# Designing an antibody against a Phytophthora protein

The target is an Exodeoxyribonuclease X-like C-terminal domain-containing protein from Phytophthora.

Target sequence (residues unprefixed): MSNELTFGKYKGTPIEEVYASDPGYCRWMHNQPSLNITENIKIFLHSEFLSNDNSYMMSWDKFKGKTLKQISRMDPNYIDWLRKSEFVIEKCPKLLQELN

Starting antibody Fv (heavy chain H:, light chain L:, each numbered sequentially): VH: QVQLQQPGTELVKPGASVKLSCKASGYTYTNGTMHWVKQRPGQGLEWIGHILLLFGRANYNEKFKRMATLTVDKSSSTAYMQLSSLTSEDSAVYYCARTDGSIEGTIVYWGQGTSVTVSS VL: EIQMTQTTSSLSASLGDRVTISCRASQDVFNLLNWYQQKPDGTVKLLIYYASSLQSGVPSRFSGSGSGTDYSLTISNLEQEDIATYFCQQSFTIPPTFGGGTKLEIK

Computed backbone of the complex, before any changes:
């Protein structure tokens, strides 16, 4: 089954790339019961938002506005870098707790 | 905040190509989209295309698909639009504009625009 | 593609007035509708997104409303700095399209 959007401003773009680039559009799609979204995309969005609503959201750096779950899909090495960062270990206890 | 720096003017001969730059500075997300918008003198705004900054994937308005190519250089935080086979109809101001990394993904930051003049 | 129509191309009003600028889409855009201000020097600024959400730093005298195909921007208590052209834009489908603009002047 295709993971590409079949309509809208991201027609032809894989849903994973859209979610990483424009999660707000993805949340809008998720909340529109009448949209003709493929089942693959519905399942992806349901899973991502169910998990993401409980995930830590970055408030600074290059991934501001993204949750750790989103980042782990886009750049897992960045997650590893955060775990080892002296700044995070010393100054960001809430973030450090969520990096497990 | 985020500033998008564009050259002020470009003078181009008919039939030539031009590569317009849009350099982001300040606090910059690696995710989000960069959009390009055309405005002819005294006229409205036309969307040319966008590029997903993290992936380098571009989507185009069919009207511009044959003449515009969008790219991004992440290391210099610079987006580019190449316009080819220019005619006098392509004389316009070209804006770059991008999202701020917000969950809605709306265009928030606009460059000042590059005025492209196609003249012999 | 979705046509966006602003039937009023030019509008003249007095300081302190309330004005409403209309925008109609050729089909439902599901509130993916933004309003932009373009100053005479060409500077463009987001005012309203998602039909009615006020962008950070924009004065509360600006408001957006509407749904489906009919949307409006309202500017209450007009100030001199509000001299500009106002564009609606749908971001539902490719290509995103802009209305023709409404030029606001203070008489």
């Amino acid at each position: 089954m295709s993971n590409e959007l079949t309509f809208g401003k991201y027609k032809g773009t894989p849903i994973e790339e859209v979610y990483a680039s424009d999660p707000g559009y993805c949340r809008w799609m998720h909340n529109q019961p009448s949209l003709n979204i493929t089942e693959n995309i519905k399942i992806f969005l349901h899973s991502e938002f169910l998990s993401n609503d409980n995930s830590y959201m970055m408030s600074w750096d290059k991934f501001k506005g993204k949750t750790l779950k989103q980042i782990s899909r886009m750049d897992p090495n960045y997650i590893d870098w955060l775990r080892k960062s002296e700044f995070v270990i010393e100054k960001c206890p809430k973030l450090l707790q969520e990096l497990n | 905040q985020v500033q998008l720096q564009q050259p002020g003017t470009e003078l181009v001969k008919p039939g030539a190509s031009v590569k317009l730059s849009c350099k982001a500075s300040g606090y910059t997300y690696t995710n989000g989209t960069m959009h390009w918008v055309k405005q002819r003198p005294g006229q409205g705004l036309e969307w040319i295309g966008h590029i997903l900054l993290l992936f380098g994937r571009a989507n185009y308005n069919e009207k511009f698909k044959r003449m515009a190519t969008l790219t991004v250089d992440k290391s210099s935080s610079t987006a580019y639009m190449q316009l080819s086979s220019l005619t006098s109809e392509d004389s316009a101001v070209y804006y770059c504009a991008r999202t701020d990394g917000s969950i809605e993904g709306t265009i928030v930051y606009w460059g000042q625009g590059t005025s492209v003049t196609v003249s012999s | 593609e979705i046509q966006m129509t602003q039937t009023t191309s030019s509008l003249s009003a007095s300081l302190g007035d309330r004005v409403t600028i209309s925008c109609r889409a050729s089909q439902d855009v599901f509130n993916l509708l933004n309003w932009y201000q373009q100053k005479p020097d060409g500077t463009v600024k987001l005012l309203i997104y998602y039909a009615s959400s006020l962008q950070s730093g924009v004065p509360s005298r600006f408001s957006g409303s509407g749904s489906g195909t009919d949307y409006s921007l309202t500017i209450s208590n007009l100030e001199q700095e509000d001299i500009a052209t106002y564009f609606c834009q749908q971001s539902f489908t490719i290509p995103p399209t802009f209305g023709g603009g409404t030029k606001l002047e203070i008489k």

Every structure and binding change here is a computed prediction, untested by measurement.

## Round 1

Problem: H:L52 rests against the target's Y10, E17 and S21, and H:F55 against E17 and A20. How do H:L52S and H:F55W affect recognition?

Solution: Predicted recognition suffers, and the starting design remains the current lead. The variant cannot be placed reliably, so its contacts are unknown. Serine may be too small to fill leucine's space, or tryptophan too bulky for its own.

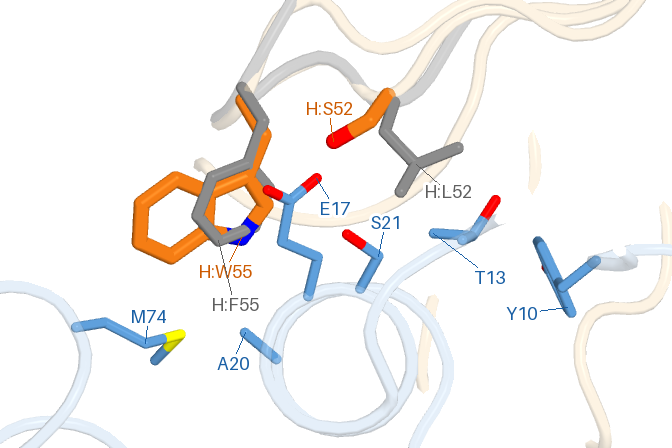
H:L52S and H:F55W are overlaid on the earlier pose near Y10, E17, A20 and S21, with old side chains gray, new ones orange and target residues blue. Each close-up shows one of several predicted models, with close polar atoms joined by dashes; some don't hold up in repeat predictions, and the text doesn't count them.

## Round 2

Problem: H:T99 has no stable contact, while the H:G105 backbone hydrogen-bonds to D22. Are H:T99Q and H:G105S a good idea for binding?

Solution: A good idea: predicted affinity rises greatly, and this becomes the current lead. H:Q99 only grazes K9 and D22, and H:S105 has no lasting partner. Elsewhere, H:I103 gains contact with R27 and F49, and L:Y50 bonds to the G24 backbone. The benefit may be indirect, through a reshaped heavy-chain loop.

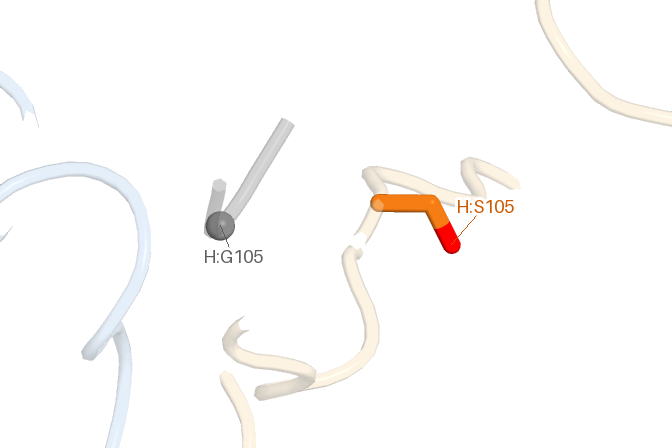
H:G105S is shown with the old binder overlaid on the new pose and no target residue near enough to draw.

## Round 3

Problem: H:I103 touches P23, R27 and F49. L:S91 grazes K9 and Y25, L:T93 grazes G8 and K9, and L:P96 has no stable contact. Is binding preserved, improved or reduced by H:I103Y, L:S91D, L:T93I and L:P96L?

Solution: Improved, in the prediction, and all four edits enter the current lead. H:Y103 hydrogen-bonds to R27 and D53, lies against R27, F49, N52 and M57, and pairs backbones with G65. L:D91 forms a salt bridge with K9, L:L96 leans on that lysine, and L:I93 stays peripheral.

An acid and a leucine plausibly suit lysine's charged tip and hydrocarbon stem, while tyrosine offers both a broad ring and a polar group. No single edit can claim the gain.

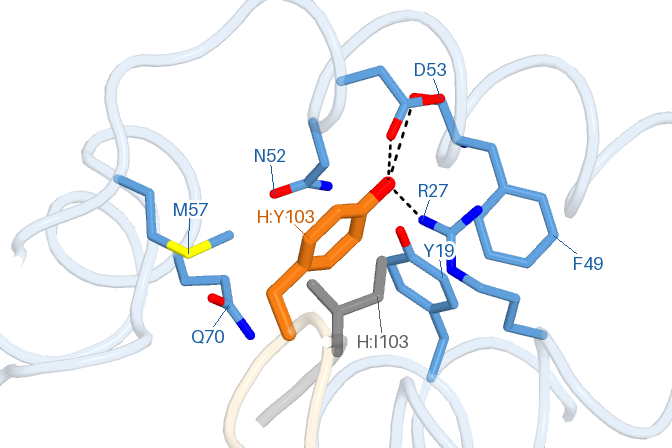
H:I103Y is shown among R27, F49, N52, D53 and M57.

## Round 4

Problem: H:Y27 touches K62, H:H50 touches Y10 and H:E104 touches M57. H:R57 meets T13 and salt-bridges E17. In brief, what follows from H:Y27N, H:H50T, H:R57L and H:E104M?

Solution: A large predicted decline. H:L57 only brushes T13 and E17, and the other edited residues disengage. Leucine cannot replace arginine's charge, and a new bond from H:Q99 to K9 apparently cannot offset the combined losses.

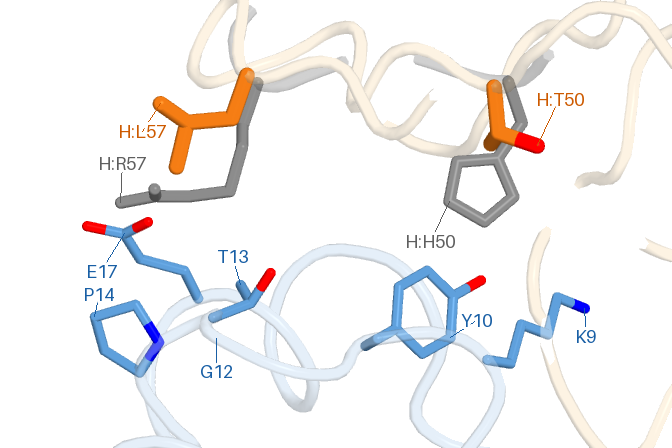
H:R57L and H:H50T appear beside Y10, T13 and E17.

## Round 5

Problem: H:L52 spans Y10, E17 and S21, while H:L54 skims A20 and M74. What do H:L52T and H:L54R do to recognition?

Solution: Modelled recognition suffers. H:T52 keeps only S21, and H:R54 finds no stable partner. Nearby residues gain contacts, but threonine probably lacks the reach to cover leucine's patch.

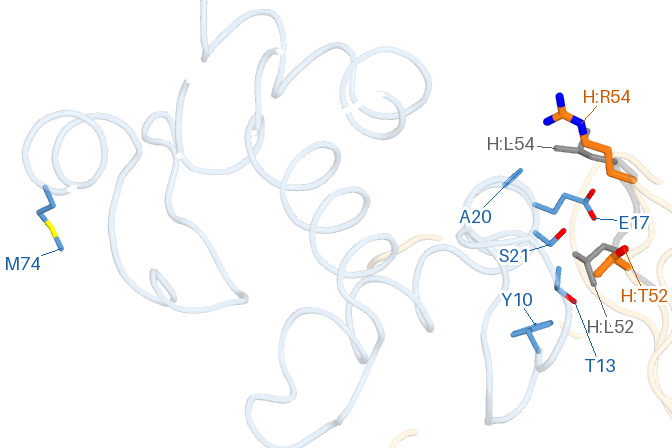
H:L52T and H:L54R are drawn with Y10, E17, S21 and M74.

## Round 6

Problem: H:G101 skims S21, P23 and K66, and H:Y103 bonds to R27, D53 and G65. L:L32 touches Y25 and W28, while L:F92 touches W28 and pairs backbones with K9. Are H:G101K, H:Y103Q, L:L32Q and L:F92I a good idea?

Solution: A bad idea: predicted binding drops sharply. The binder shifts, and H:Q103 bonds to G24 and R27 but leaves F49, N52, D53 and M57. L:Q32 loses Y25, H:K101 holds nothing, and L:I92 keeps both partners. Trading ring and hydrocarbon surfaces for glutamines may loosen the fit.

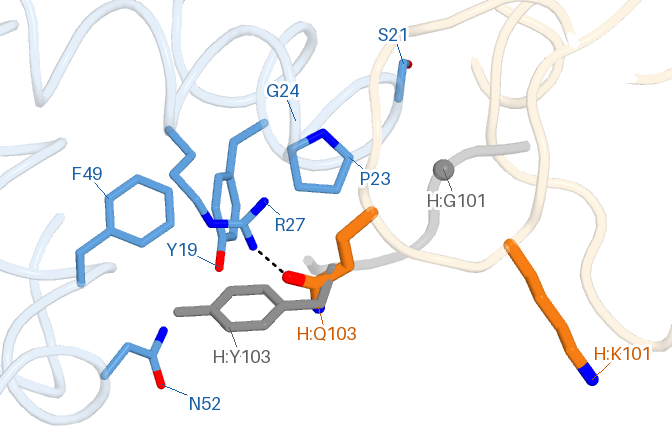
H:Y103Q and H:G101K appear near P23, G24, R27 and F49.

## Round 7

Problem: H:R57 meets T13 and E17, L:F30 and L:L32 both touch W28, and L:I93 skims G8 and K9. Is binding preserved, improved or reduced by H:R57G, L:F30Y, L:L32Y and L:I93L?

Solution: Greatly reduced, by prediction. H:G57 forfeits the E17 salt bridge. Both tyrosines still touch W28 and L:L93 meets G8, but L:Y30 lacks the former backbone bond to W28, and H:Y103 loses its bond to R27. These missing polar links are a likely cost.

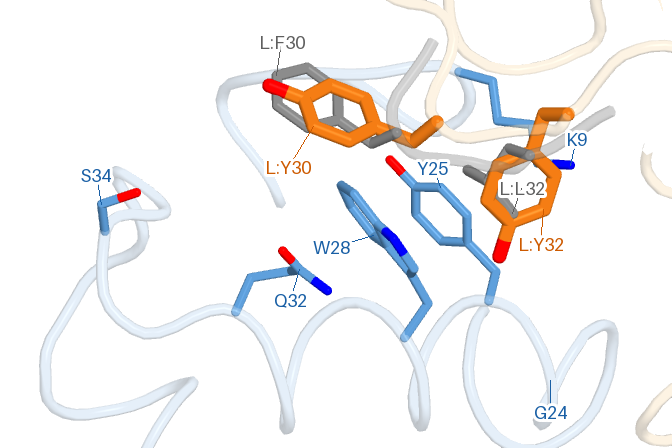
L:L32Y and L:F30Y are shown beside Y25, W28 and Q32.

## Round 8

Problem: H:G32 grazes S21, H:S102 touches G65, H:Y103 fills the site around R27 and F49, and L:Y50 bonds to G24. What follows from H:G32S, H:S102N, H:Y103H and L:Y50S?

Solution: Decline, as computed. H:H103 makes only a backbone bond to R27, H:N102 brushes P23, L:S50 disengages, and H:S32 still grazes S21. Histidine's smaller ring may cover too little, although the accompanying edits cloud the cause.

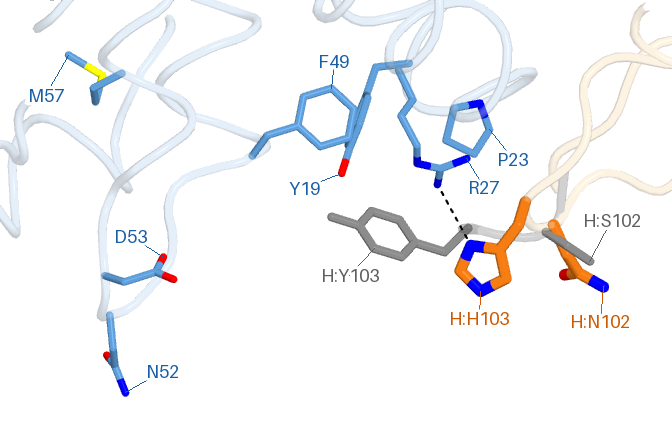
H:Y103H and H:S102N are drawn with P23, R27, F49 and D53.

## Round 9

Problem: H:L54 skims A20 and M74, and H:E104 lies against M57. How do H:L54Q and H:E104T affect recognition?

Solution: Predicted recognition looks essentially the same, so the current lead stays. H:Q54 skims the same residues, and H:T104 lets go of M57. Neither original side chain seems to contribute much.

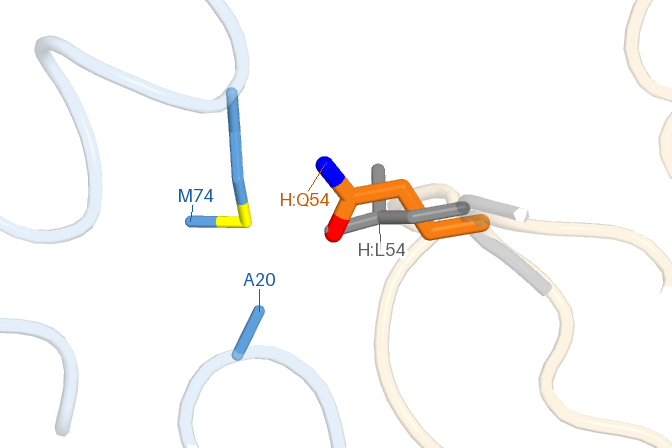
H:L54Q appears next to A20 and M74.

## Round 10

Problem: H:G32 and H:G101 both graze S21, H:F55 covers E17 and A20, and L:L96 leans on K9. Are H:G32S, H:F55R, H:G101D and L:L96W a good idea?

Solution: A bad idea: expected affinity falls steeply. H:D101 sits against D22, where like charges probably repel. H:R55 loses A20 and L:W96 scarcely meets K9, suggesting poorer nonpolar fit as well. H:S32 still only grazes S21.

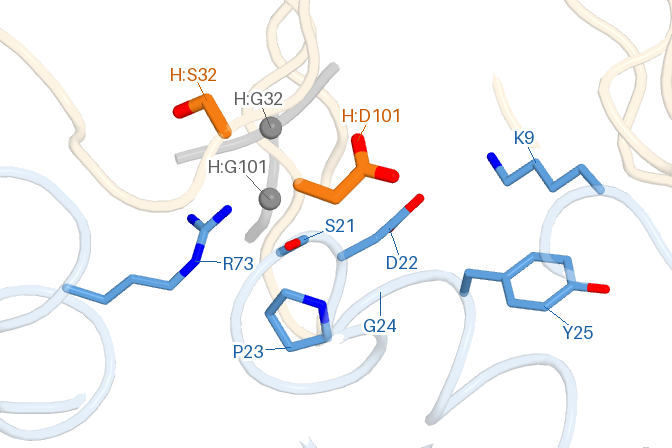
H:G101D and H:G32S are shown near S21, D22 and P23.

## Round 11

Problem: H:L52 and H:F55 share E17 and reach Y10 and A20 respectively. H:G101 skims S21, P23 and K66, and H:E104 touches M57. Is binding preserved, improved or reduced by H:L52F, H:F55V, H:G101D and H:E104I?

Solution: Much reduced, as modelled. The binder moves, H:F52 trades E17 for T13, H:V55 loses A20, and H:I104 meets W28. H:D101 now salt-bridges K66, so repulsion cannot explain every loss involving this position. Glycine may permit a loop shape that seats H:Y103, which here loses F49 and its bond to R27.

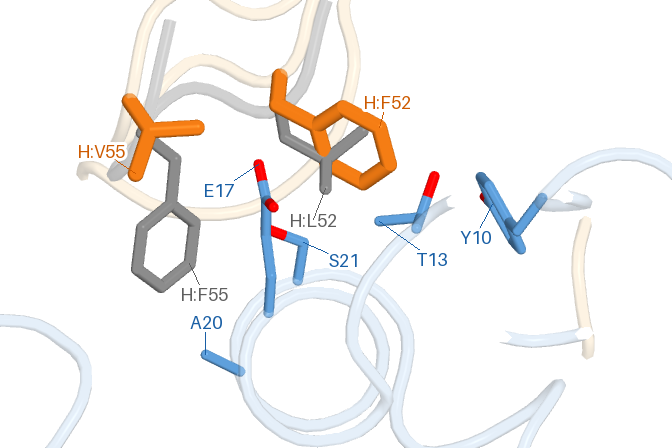
H:L52F and H:F55V are drawn with Y10, T13, E17 and A20.

## Round 12

Problem: H:F55 covers E17 and A20, H:Y103 bonds to R27 and D53, H:E104 touches M57, and L:Y50 bonds to G24. In brief, what change follows H:F55Y, H:Y103F, H:E104D and L:Y50N?

Solution: Essentially none is predicted, and the current lead stays. H:Y55 keeps both partners, H:D104 brushes M57, and L:N50 disengages. H:F103 nestles among Y19, P23, F49, N52 and Q70, suggesting that broad contact can stand in for tyrosine's hydrogen bonds.

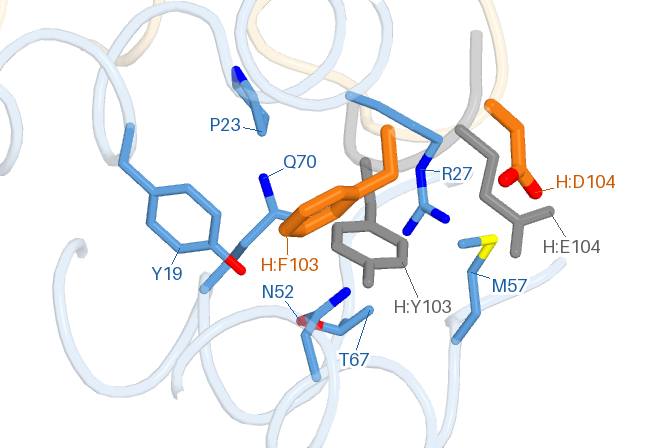
H:Y103F and H:E104D appear among Y19, P23, N52, M57 and Q70.

## Round 13

Problem: H:E104 touches M57, while L:F30 rests on W28 and bonds to it through the backbone. What do H:E104I and L:F30L do to recognition?

Solution: Computed recognition is about the same, and neither edit is kept. H:I104 has no stable partner, while L:L30 preserves both W28 interactions and adds the target's L35. An aromatic ring seems unnecessary there.

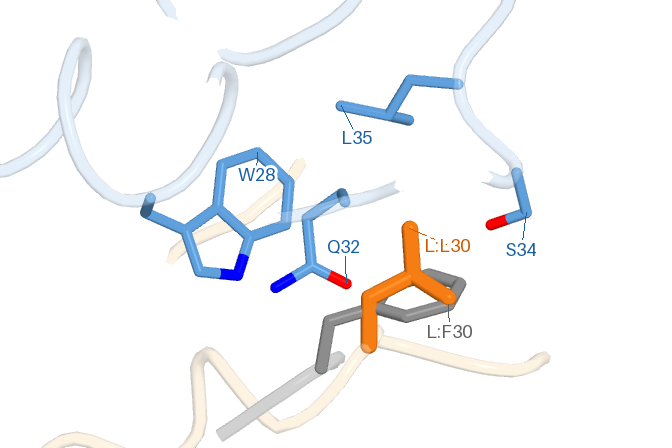
L:F30L is shown beside the target's W28, Q32 and L35.

## Round 14

Problem: H:L52 spans Y10, E17 and S21, H:D100 has no stable contact, H:Y103 fills the R27 and F49 site, and L:F30 holds W28. Are H:L52T, H:D100S, H:Y103F and L:F30M a good idea?

Solution: A bad idea: predicted binding drops. H:T52 again keeps only S21, and H:S100 stays unengaged. H:F103 touches P23, R27 and F49, while L:M30 retains W28 and adds Q32. The threonine shared with round 5 is the likeliest cause, though it is never tested alone.

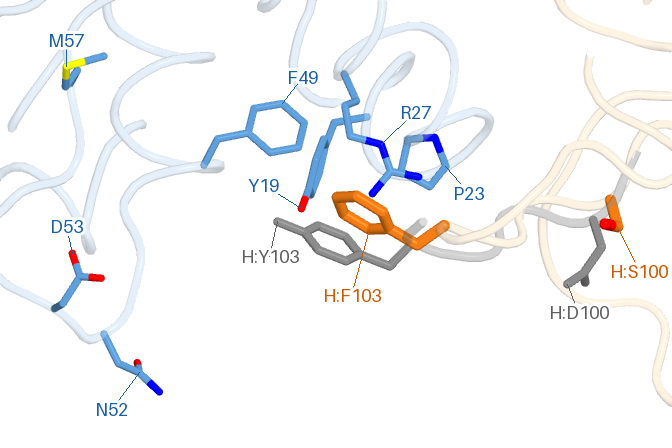
H:Y103F and H:D100S are drawn with P23, R27 and F49.

## Round 15

Problem: H:H50 touches Y10, H:Y103 reaches from R27 to M57, L:L32 meets Y25 and W28, and L:D91 salt-bridges K9. Is binding preserved, improved or reduced by H:H50S, H:Y103L, L:L32N and L:D91E?

Solution: Reduced, in the prediction. L:E91 keeps the salt bridge, but H:S50 loses Y10, H:L103 touches only P23, and L:N32 loses Y25. Thinner coverage of the target's aromatic residues probably contributes.

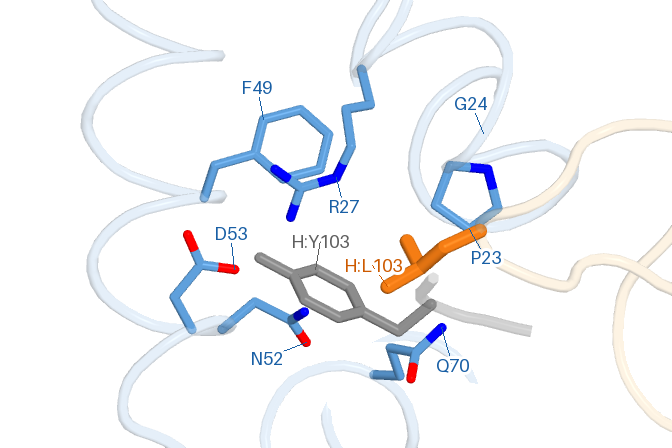
H:Y103L appears near P23, R27, F49 and N52.

## Round 16

Problem: H:G26 has no stable contact, and H:Y103 lies against F49 while bonding to R27 and D53. In brief, what change follows H:G26T and H:Y103R?

Solution: Virtually none is computed, so the current lead stays. H:R103 bonds to Y19 and stretches along Y19, P23 and F49. It approaches the like-charged R27, but a new salt bridge from H:E104 to R27 may compensate.

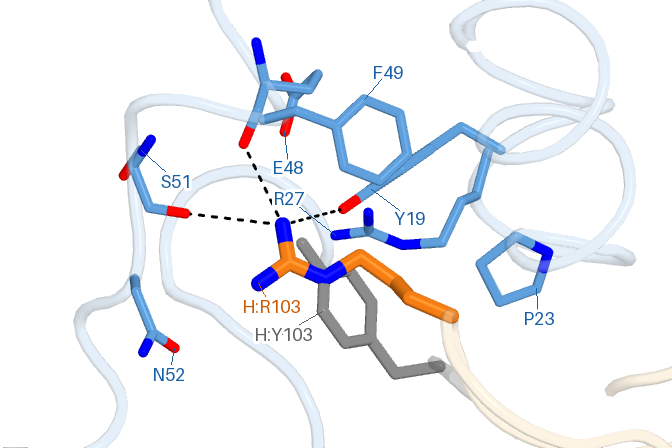
H:Y103R is shown near Y19, P23, R27 and F49, with the old binder overlaid on the new pose.

## Round 17

Problem: H:L52 spans Y10, E17 and S21, while H:R57 touches T13 and salt-bridges E17. How do H:L52F and H:R57I affect recognition?

Solution: Predicted recognition suffers. H:F52 meets Y10, T13 and S21 but leaves E17, which H:I57 only brushes. Losing both the close fit and the charge pairing at E17 is the likely reason.

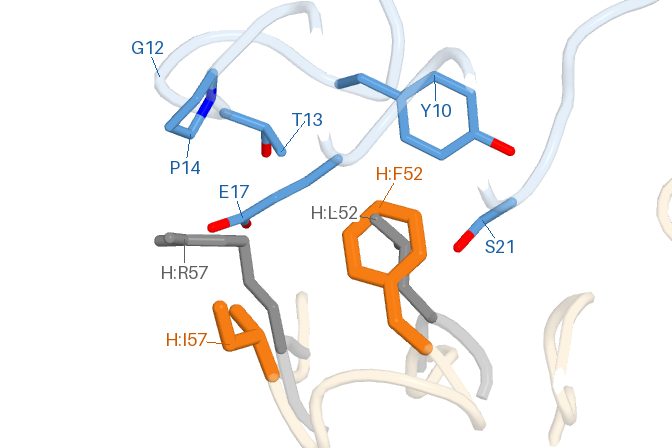
H:L52F and H:R57I are drawn with Y10, T13, E17 and S21.

## What the predictions favor

The best design comes from round 3 and carries H:T99Q, H:I103Y, H:G105S, L:S91D, L:T93I and L:P96L. It is predicted to bind far better than the start, with moderate confidence in its modelled interface.

Final sequence: VH: QVQLQQPGTELVKPGASVKLSCKASGYTYTNGTMHWVKQRPGQGLEWIGHILLLFGRANYNEKFKRMATLTVDKSSSTAYMQLSSLTSEDSAVYYCARQDGSYESTIVYWGQGTSVTVSS VL: EIQMTQTTSSLSASLGDRVTISCRASQDVFNLLNWYQQKPDGTVKLLIYYASSLQSGVPSRFSGSGSGTDYSLTISNLEQEDIATYFCQQDFIIPLTFGGGTKLEIK

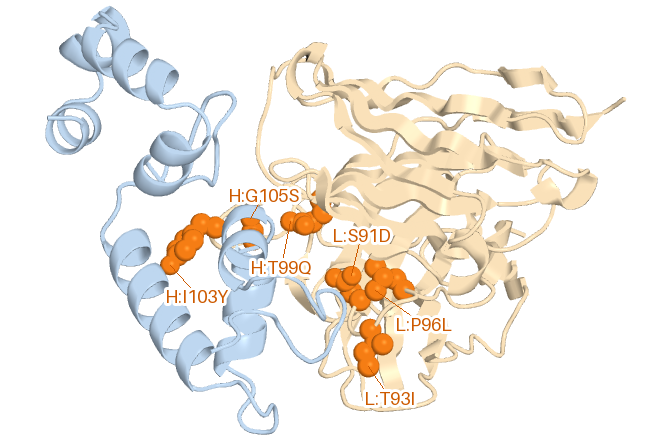
The final complex shows the target in pale blue, the binder in pale orange and side chains that differ from the start as orange spheres.

Because edits always come in groups, each position's preference is an inference. Around Y10, E17 and A20, the predictions favor histidine at H:50, leucine at H:52, phenylalanine or tyrosine at H:55, and a positive arginine at H:57. Around K9, they favor an acid at L:91, leucine at L:96 and the backbone bond from L:92. Y25 and W28 suit leucine at L:32, with phenylalanine or leucine alongside at L:30.

In the third heavy-chain binding loop, they favor H:Q99 with H:S105, glycine at H:101, and a large side chain at H:103 that reaches F49. Tyrosine serves there, and designs with phenylalanine or arginine can match it. H:54 and H:104 appear tolerant.

The changes to avoid, on these predictions, are shrinking or enlarging H:L52, removing the salt bridge to E17, putting either charge at H:101, and giving L:32 a polar or bulkier side chain.